The target is a GGDEF domain-containing protein from Sutterella wadsworthensis, and the sequence used here may be just one domain of it. The binder, a nanobody, meets a site formed mainly by helices, with some strand and loop residues alongside. All structures and binding effects described here are computed, and none has been measured.

Target sequence: MTASEQHKNQVIAEQYKTLIKESQRDPLTGVYNRMAFEEIASRKAPLPPMCAVAMIDIDHFKRINDTRGHLFGDSILSAVGETLRRNLDKQDLIYRYGGDEFCVVISGITEESLATVAQHLLAKLGTISTKTAQISNYLPEGDGLSATIGLSTITTPNDHKDILKLIEEADHALYRAKRAGRCASALKEKEA

Starting nanobody sequence: QVQLQESGGGLVQAGGSLRLSCAASGRGVIILGMGWFRQAPGKEREFVAAVGSYSGTTYNADSVKGRFTISRDNAKNTVSLQMNSLKPEDTAVYYCAARVFGRSAGELFNYWGQGTQVTVSS

The predicted pose of the binder on its target:
């Protein structure tokens, strides 16, 4: 990639950040809200190279709400937001786009490091107690929050994908991950 | 909110062709994929075909490969299913389905149309 192309990619990256500067924050989690997410997604502007999307879904969140009530569920979501903000770079963008669903746009990522970042995030989310919503480096086995992550491919200099294409990839990967332990016959669709 | 409207169903002779269309409407929604399912009387609903809105990747059930072609027009949020070499066993209600972003990923398709009848006579 030439120096001119690197500069153009940096300008594109700053345009994405500018689009969400005015972003509305989710007051519960401190990350960007659904409206901010929809605004950047609707722009369809190409992402710079070395970007990926991670879609994160909290496992069994409905059960947590049903069992412990919505105020406790809110405490879990607040802890999730804090954990994500503390364990991602300042350049990364974090959105809560659904009740228990988060989207992260990761910048400056390589293929070797993407899986490591995802495993690190899963490990850090696992330090949130499902009994207390407190973050602890030591929890009894089975007490840590479980989450599922779907990852997009990484953008390259020759593949200027927009955020929506990466979101589609990550959303499909998240679906596959949640279907661990497949029903072979009914799901041969592999589908979408 | 997303609304899906199917069209193009009807009666056709075996060996014939039909083209189904589905238009998705709704403000402020991101549709990641669209597809078709079908349900014959007394049977479970089965997958037919799907296409990713941004990848363009198409998927077809084995039972329709080579005979059915799915295509999409992202600008209009429209998906079409060209059905060729139709057989009596293709007789079913065909449902348009969409994957709308911002819903739990436990279900791949989270919005459904009302369905359109396809009847293939011998």
């Amino acid at each position: 990639m030439t120096a001119s192309e690197q500069h153009k990619n940096q300008v594109i990256a700053e345009q994405y950040k500018t689009l969400i500067k005015e972003s509305q924050r989710d007051p519960l989690t401190g990350v960007y809200n659904r409206m901010a997410f929809e605004e950047i997604a609707s722009r369809k502007a190409p992402l710079p190279p070395m970007c990926a999307v991670a879609m994160i879904d909290i496992d069994h969140f409905k059960r947590i709400n049903d069992t412990r009530g919505h105020l406790f569920g809110d405490s879990i979501l607040s802890a999730v937001g804090e954990t994500l903000r503390r364990n991602l770079d300042k350049q990364d963008l974090i959105y809560r786009y659904g009740g228990d669903e988060f989207c992260v746009v990761i910048s400056g990522i390589t293929e070797e490091s993407l899986a490591t970042v995802a495993q690190h995030l899963l490990a850090k989310l696992g330090t949130i107690s499902t009994k207390t919503a407190q973050i602890s480096n030591y929890l009894p086995e089975g007490d840590g929050l479980s989450a599922t992550i779907g990852l997009s491919t990484i953008t390259t200099p020759n593949d200027h994908k927009d955020i929506l294409k990466l979101i589609e990839e990550a959303d499909h990967a998240l679906y596959r991950a949640k279907r661990a332990g497949r029903c072979a016959s009914a799901l041969k669709e592999k589908e979408a | 909110q997303v609304q899906l409207q199917e069209s193009g169903g009807g009666l056709v002779q075996a060996g014939g062709s039909l083209r189904l269309s589905c238009a998705a409407s709704g403000r402020g929604v991101i549709i990641l994929g669209m597809g078709w399912f079908r349900q014959a009387p007394g049977k479970e609903r089965e997958f037919v075909a799907a296409v990713g809105s941004y990848s363009g990747t198409t998927y077809n059930a084995d039972s329709v490969k080579g005979r059915f072609t799915i295509s999409r027009d992202n600008a209009k949020n429209t998906v079409s299913l060209q059905m060729n070499s139709l057989k009596p066993e293709d007789t079913a209600v065909y449902y348009c389905a969409a994957r709308v972003f911002g819903r739990s990923a436990g279900e791949l398709f989270n919005y459904w149309g009302q369905g359109t009848q396809v009847t293939v006579s011998s």

Residues are numbered sequentially along each chain, not by an antibody scheme. At the start, the nanobody's CDR1 and CDR2 lie mostly against the target helix carrying Leu164, Glu168 and Asp171, while CDR3 reaches from the target's Phe37 and Tyr97 to its Tyr175. Each step makes one substitution in the parent sequence, the best design so far, and is judged against it.

What does Leu108→Val do in the nanobody's CDR3? It is predicted to impair binding greatly, and the parent sequence stays. Leucine rests against the target's Tyr175, whereas the valine variant cannot be placed reliably on the target. Valine is shorter and branches closer to the backbone, so it may fail to reach the ring.

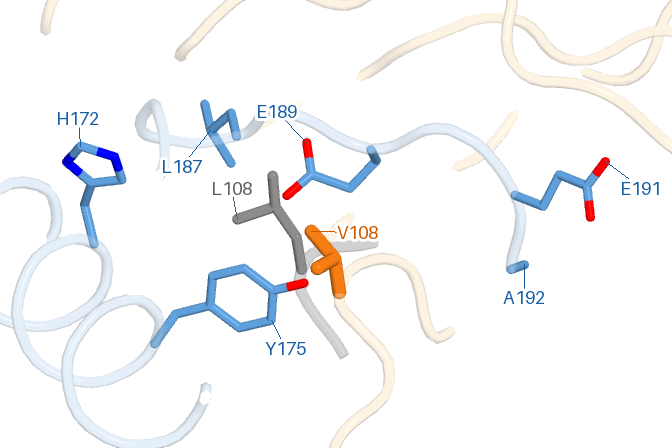
Leu108→Val near the target's His172, Tyr175 and Leu187, with the old side chain gray, the new one orange and target residues blue. Only one of the repeated predictions is pictured each time, with dashes for its possible hydrogen bonds; the discussion ignores those that don't recur across predictions.

How does Leu32→Phe fare in CDR1? Predicted affinity falls sharply, so leucine is retained. It nestles against the target's Ile167, Glu168 and Asp171, but with phenylalanine no dependable arrangement of the complex emerges. A broad, rigid ring may be too bulky for this spot on the helix.

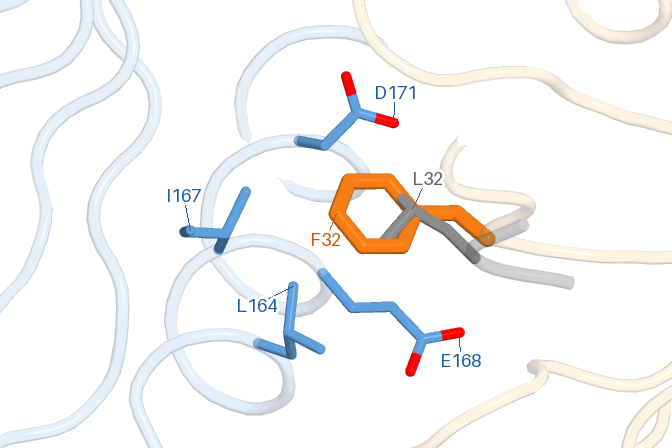
Leu32→Phe with the target's Leu164, Ile167, Glu168 and Asp171.

What about Gly33→Arg, next door in CDR1? This is predicted to improve binding and enters the parent sequence. Glycine makes no consistent contact, while arginine forms a salt bridge with the target's Asp171. The nanobody's Arg99, already paired with that aspartate, now also lies snugly against it, and its Ala105 gains contact with the target's Asp57 and Glu101. A second positive partner for Asp171 is the likely source of the gain.

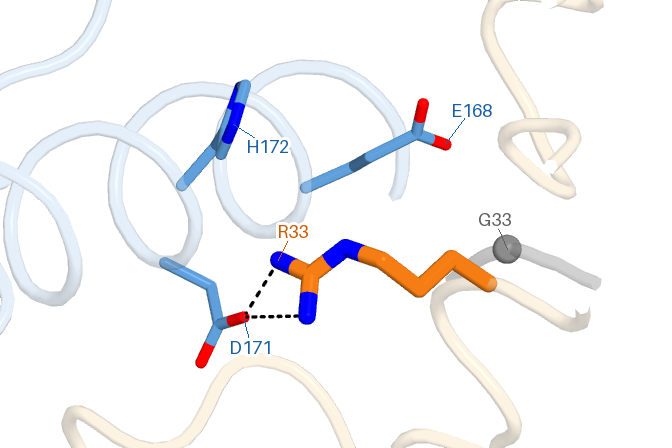
Gly33→Arg with the target's Glu168, Asp171 and His172.

With Arg33 in place, what does Leu108→Val do? The variant is again a far poorer predicted binder and is discarded. Leucine's contact with the target's Tyr175 gives way to a complex that cannot be modelled with confidence. The added salt bridge apparently cannot make up for the change in CDR3.

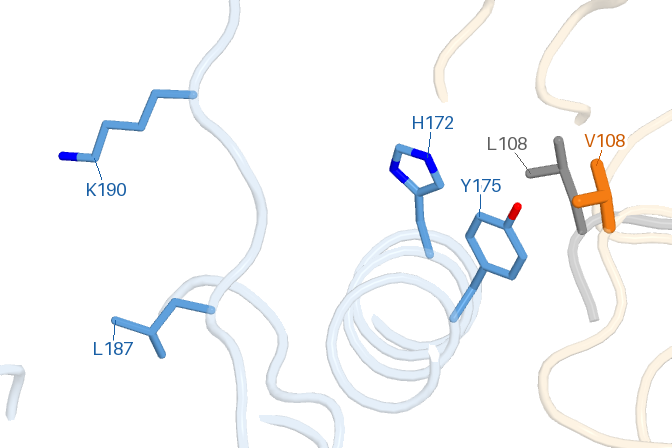
Leu108→Val in the Arg33 background, with the target's His172, Tyr175 and Leu187.

How does the design respond to Ser53→Tyr in CDR2? Predicted affinity is essentially unchanged, and serine stays. Both residues make a hydrogen bond to the target's Glu168 through their backbone. Such a bond needs no particular side chain, and the ring finds no contact of its own, which probably explains the indifference.

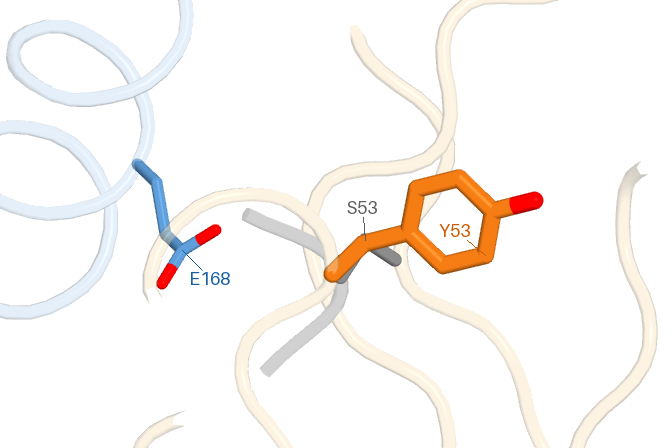
Ser53→Tyr with the target's Glu168.

What follows from Gly52→Tyr, one position earlier? It gives a better predicted binder, which becomes the parent sequence. Glycine only grazes the target's Glu168. Tyrosine lies against both Glu168 and His172 and forms a hydrogen bond to the histidine, while the nanobody's Tyr59 gives up its own contact with His172. A ring with a polar tip seems well suited to filling this space against a polar stretch of helix.

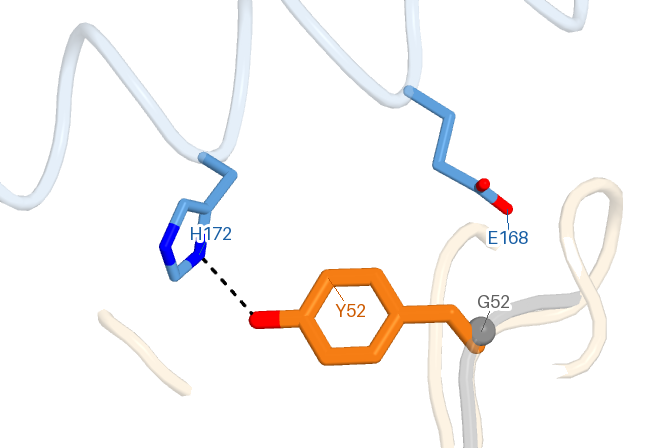
Gly52→Tyr with the target's Glu168 and His172.

What is the effect of Ser104→Tyr in CDR3? Predicted affinity falls, and the substitution is dropped. The serine's backbone makes a hydrogen bond to the target's Glu101, but tyrosine only brushes that residue. Accommodating the ring may pull the backbone out of position, with no new contact in return.

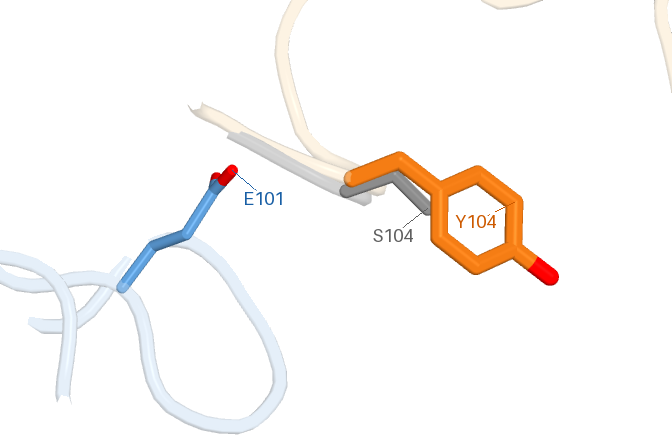
Ser104→Tyr with the target's Glu101.

Where does Arg33→Tyr in CDR1 lead? It is predicted to impair binding severely, so arginine remains. The salt bridge to the target's Asp171 is no longer possible, and the variant has no reliable placement. Since the starting design manages with glycine here, the missing charge is probably only part of the problem, and the ring may also crowd the interface.

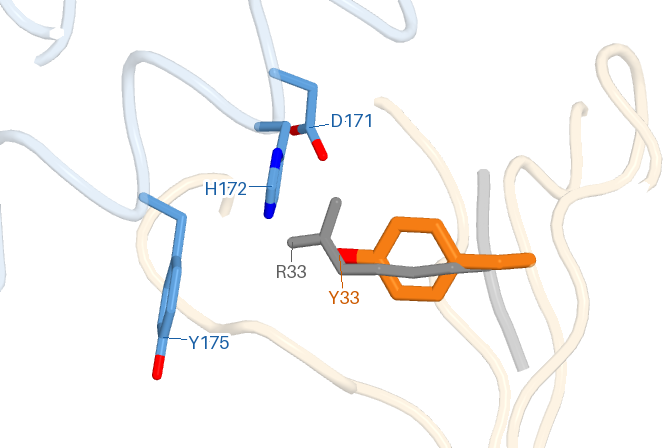
Arg33→Tyr with the target's Asp171, His172 and Tyr175.

What happens with Gly106→Ile in CDR3? The result is a poorer predicted binder and is not carried forward. Glycine skims the target's Leu174, Tyr175 and Lys178, and isoleucine presses against these and Glu101. However, the nanobody shifts: its Ser104 and Ala105 lose their backbone hydrogen bonds to the target's Glu101, Ala105 leaves Asp57, and its Arg103 approaches the target's Arg34, a like charge. The added contact seems to come at the expense of the loop's fit.

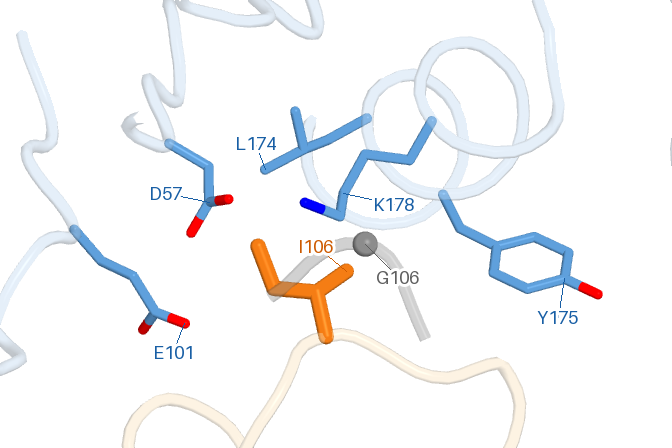
Gly106→Ile with the target's Asp57, Glu101, Leu174, Tyr175 and Lys178.

How does Leu108→Ile in CDR3 compare? Predicted affinity drops, and leucine is kept. Both isomers touch the target's Tyr175, and the nanobody's Ile30 even gains contact with the target's Tyr97, so the contacts do not explain the decline. Isoleucine shares valine's branch near the backbone, which suggests that this shape suits the position less well.

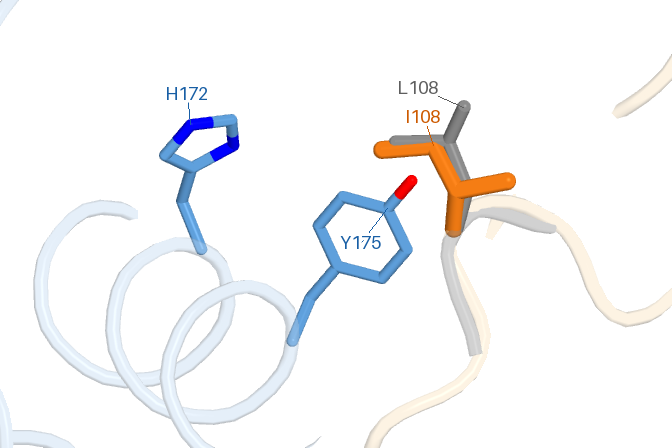
Leu108→Ile with the target's His172 and Tyr175.

What comes of Gly106→Phe in CDR3? Predicted affinity falls steeply, leaving the parent sequence as it is. In place of glycine's light contacts, phenylalanine leans on the target's Lys178 and Arg179 and makes a backbone hydrogen bond to the latter. The nanobody shifts again: its Ile30 meets the target's Phe37, but its Ala105 loses Asp57 and Glu101, and its Arg103 nears Arg34. As with isoleucine, there appears to be too little room for a large side chain.

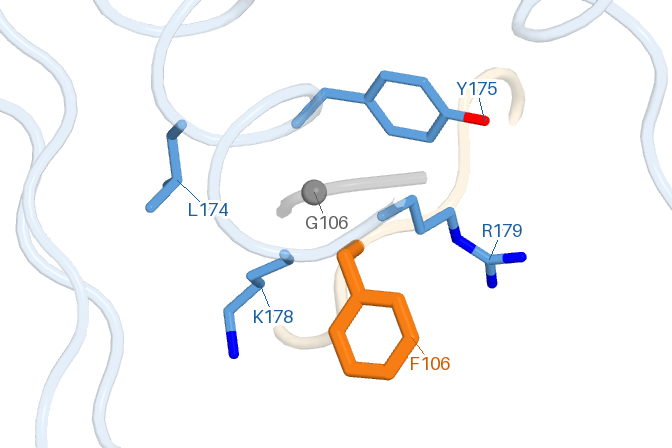
Gly106→Phe with the target's Leu174, Tyr175, Lys178 and Arg179.

What does Tyr52→Lys do in CDR2? It is predicted to impair binding, so tyrosine stays. Lysine preserves the contacts with the target's Glu168 and His172, including the hydrogen bond, and adds a salt bridge to Glu189. The nanobody's Ile30 also reaches the target's Phe37. These contacts do not account for the loss, though a flexible chain may fill the space less well than a ring.

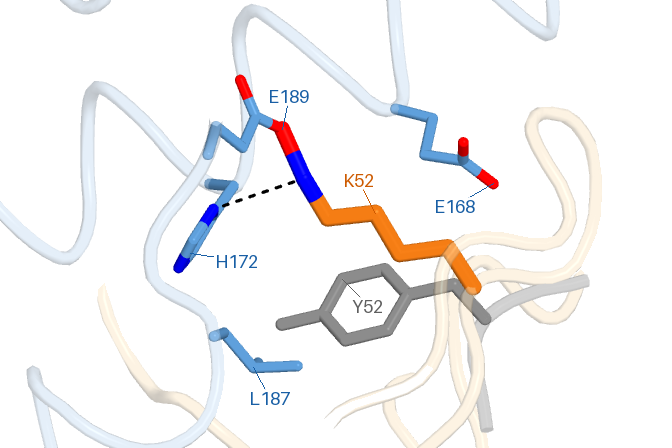
Tyr52→Lys with the target's Glu168, His172, Leu187 and Glu189.

How does Phe101→Pro turn out in CDR3? Predicted affinity rises, and proline joins the parent sequence. Phenylalanine touches the target's Phe37, Met55, Tyr97 and Ile167. Proline keeps only Phe37 and Tyr97 but adds a backbone hydrogen bond to Arg34.

The surrounding contacts change too. The nanobody's Gly102 gains a backbone hydrogen bond to the target's Glu101 as Ser104 loses one, its Ala105 trades side-by-side contact with Glu101 for contact with Leu174, and its Ile30 meets Phe37. Proline restricts the backbone and may hold the loop in a shape that fits better.

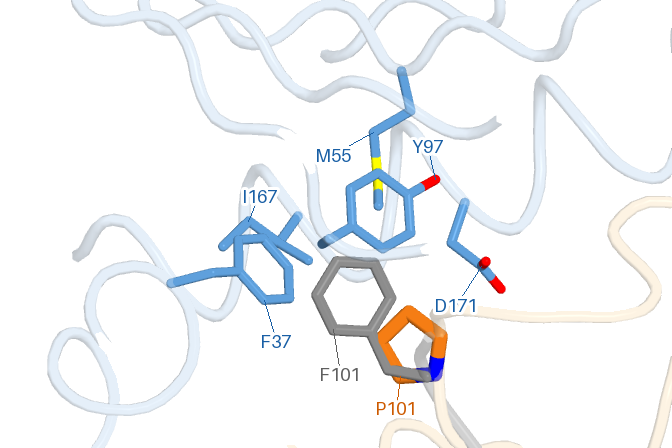
Phe101→Pro with the target's Phe37, Met55, Tyr97 and Ile167.

What about Gly102→Tyr, beside that proline? This makes a much poorer predicted binder and is set aside. Glycine's backbone hydrogen bond to the target's Glu101 is replaced by tyrosine's contacts with Arg34, Phe37 and Glu38, including a hydrogen bond to Glu38. The nanobody's Ser104 regains its bond to Glu101, but Pro101 loses its bond to Arg34. The loop may need glycine's small size and backbone freedom next to proline.

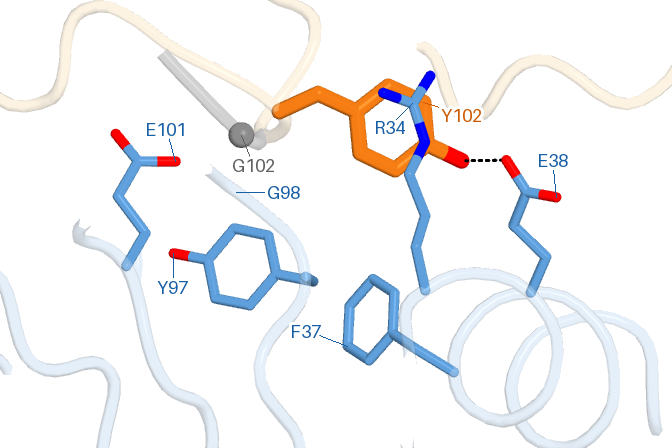
Gly102→Tyr with the target's Arg34, Phe37, Glu38 and Glu101.

What is the consequence of Arg33→Glu in CDR1? It is predicted to impair binding heavily, and arginine is retained. The parent sequence's salt bridge to the target's Asp171 is lost, and no trustworthy complex is modelled. Glutamate would bring a negative charge toward that aspartate, so repulsion is a likely cause.

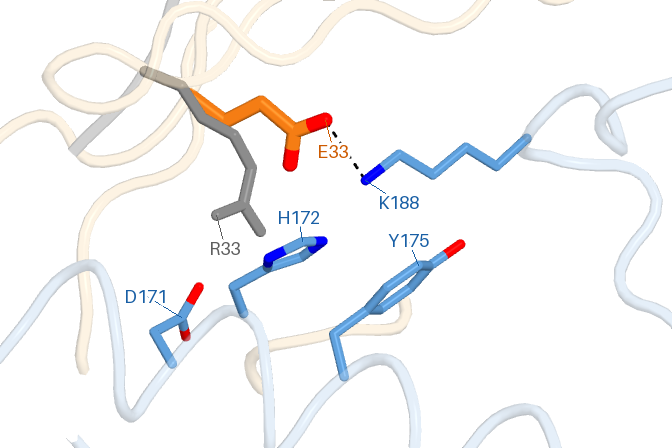
Arg33→Glu with the target's Asp171, His172 and Tyr175.

And how does Arg33→Lys fare at the same position? Predicted affinity falls a long way, so the parent sequence stands. Lysine makes only glancing contact with the target's Asp171 and His172, without arginine's salt bridge, and the nanobody's Arg99 loses its snug fit against Asp171. Positive charge alone appears insufficient. Arginine's longer reach and flat, hydrogen-bonding tip probably matter as well.

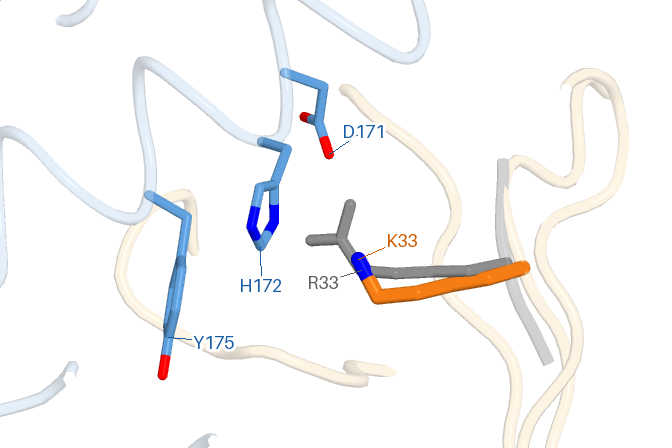
Arg33→Lys with the target's Asp171, His172 and Tyr175.

The best design overall carries Gly33→Arg, Gly52→Tyr and Phe101→Pro. It is a far better predicted binder than the starting nanobody, and its interface is modelled with confidence.

Final nanobody sequence: QVQLQESGGGLVQAGGSLRLSCAASGRGVIILRMGWFRQAPGKEREFVAAVYSYSGTTYNADSVKGRFTISRDNAKNTVSLQMNSLKPEDTAVYYCAARVPGRSAGELFNYWGQGTQVTVSS

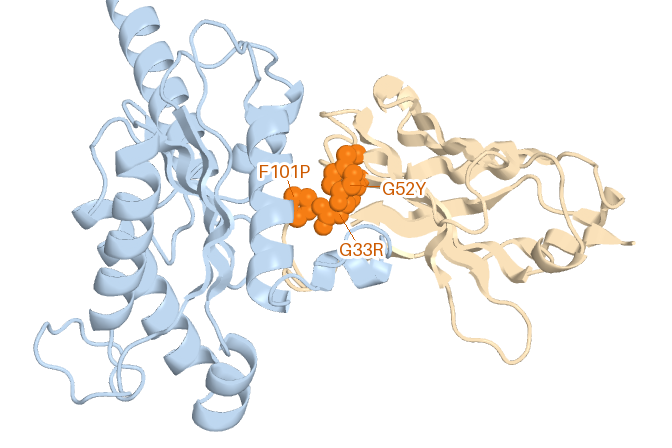
The whole final complex, with the target pale blue, the nanobody pale orange and the side chains that differ from the start as orange spheres.

Along the target helix that runs from Leu164 to Tyr175, the predictions favor arginine at nanobody position 33, joining Arg99 at Asp171, and tyrosine at 52, against Glu168 and His172. They favor leucine at 32, beside Ile167, and at 108, against Tyr175. Nanobody residues 53 to 55 hold the target's Glu168 largely through backbone hydrogen bonds, and serine or tyrosine serves about equally at 53.

In CDR3, the predictions favor a compact loop whose backbone can bond to the target's Arg34 and Glu101, with proline at nanobody position 101, glycine at 102 and 106, and serine at 104. They disfavor bulky replacements at 32, 102, 104 and 106, valine or isoleucine at 108, lysine at 52, and tyrosine, glutamate or even lysine at 33. On this target, extra contacts are predicted to be a poor trade when they displace the backbone hydrogen bonds of CDR3.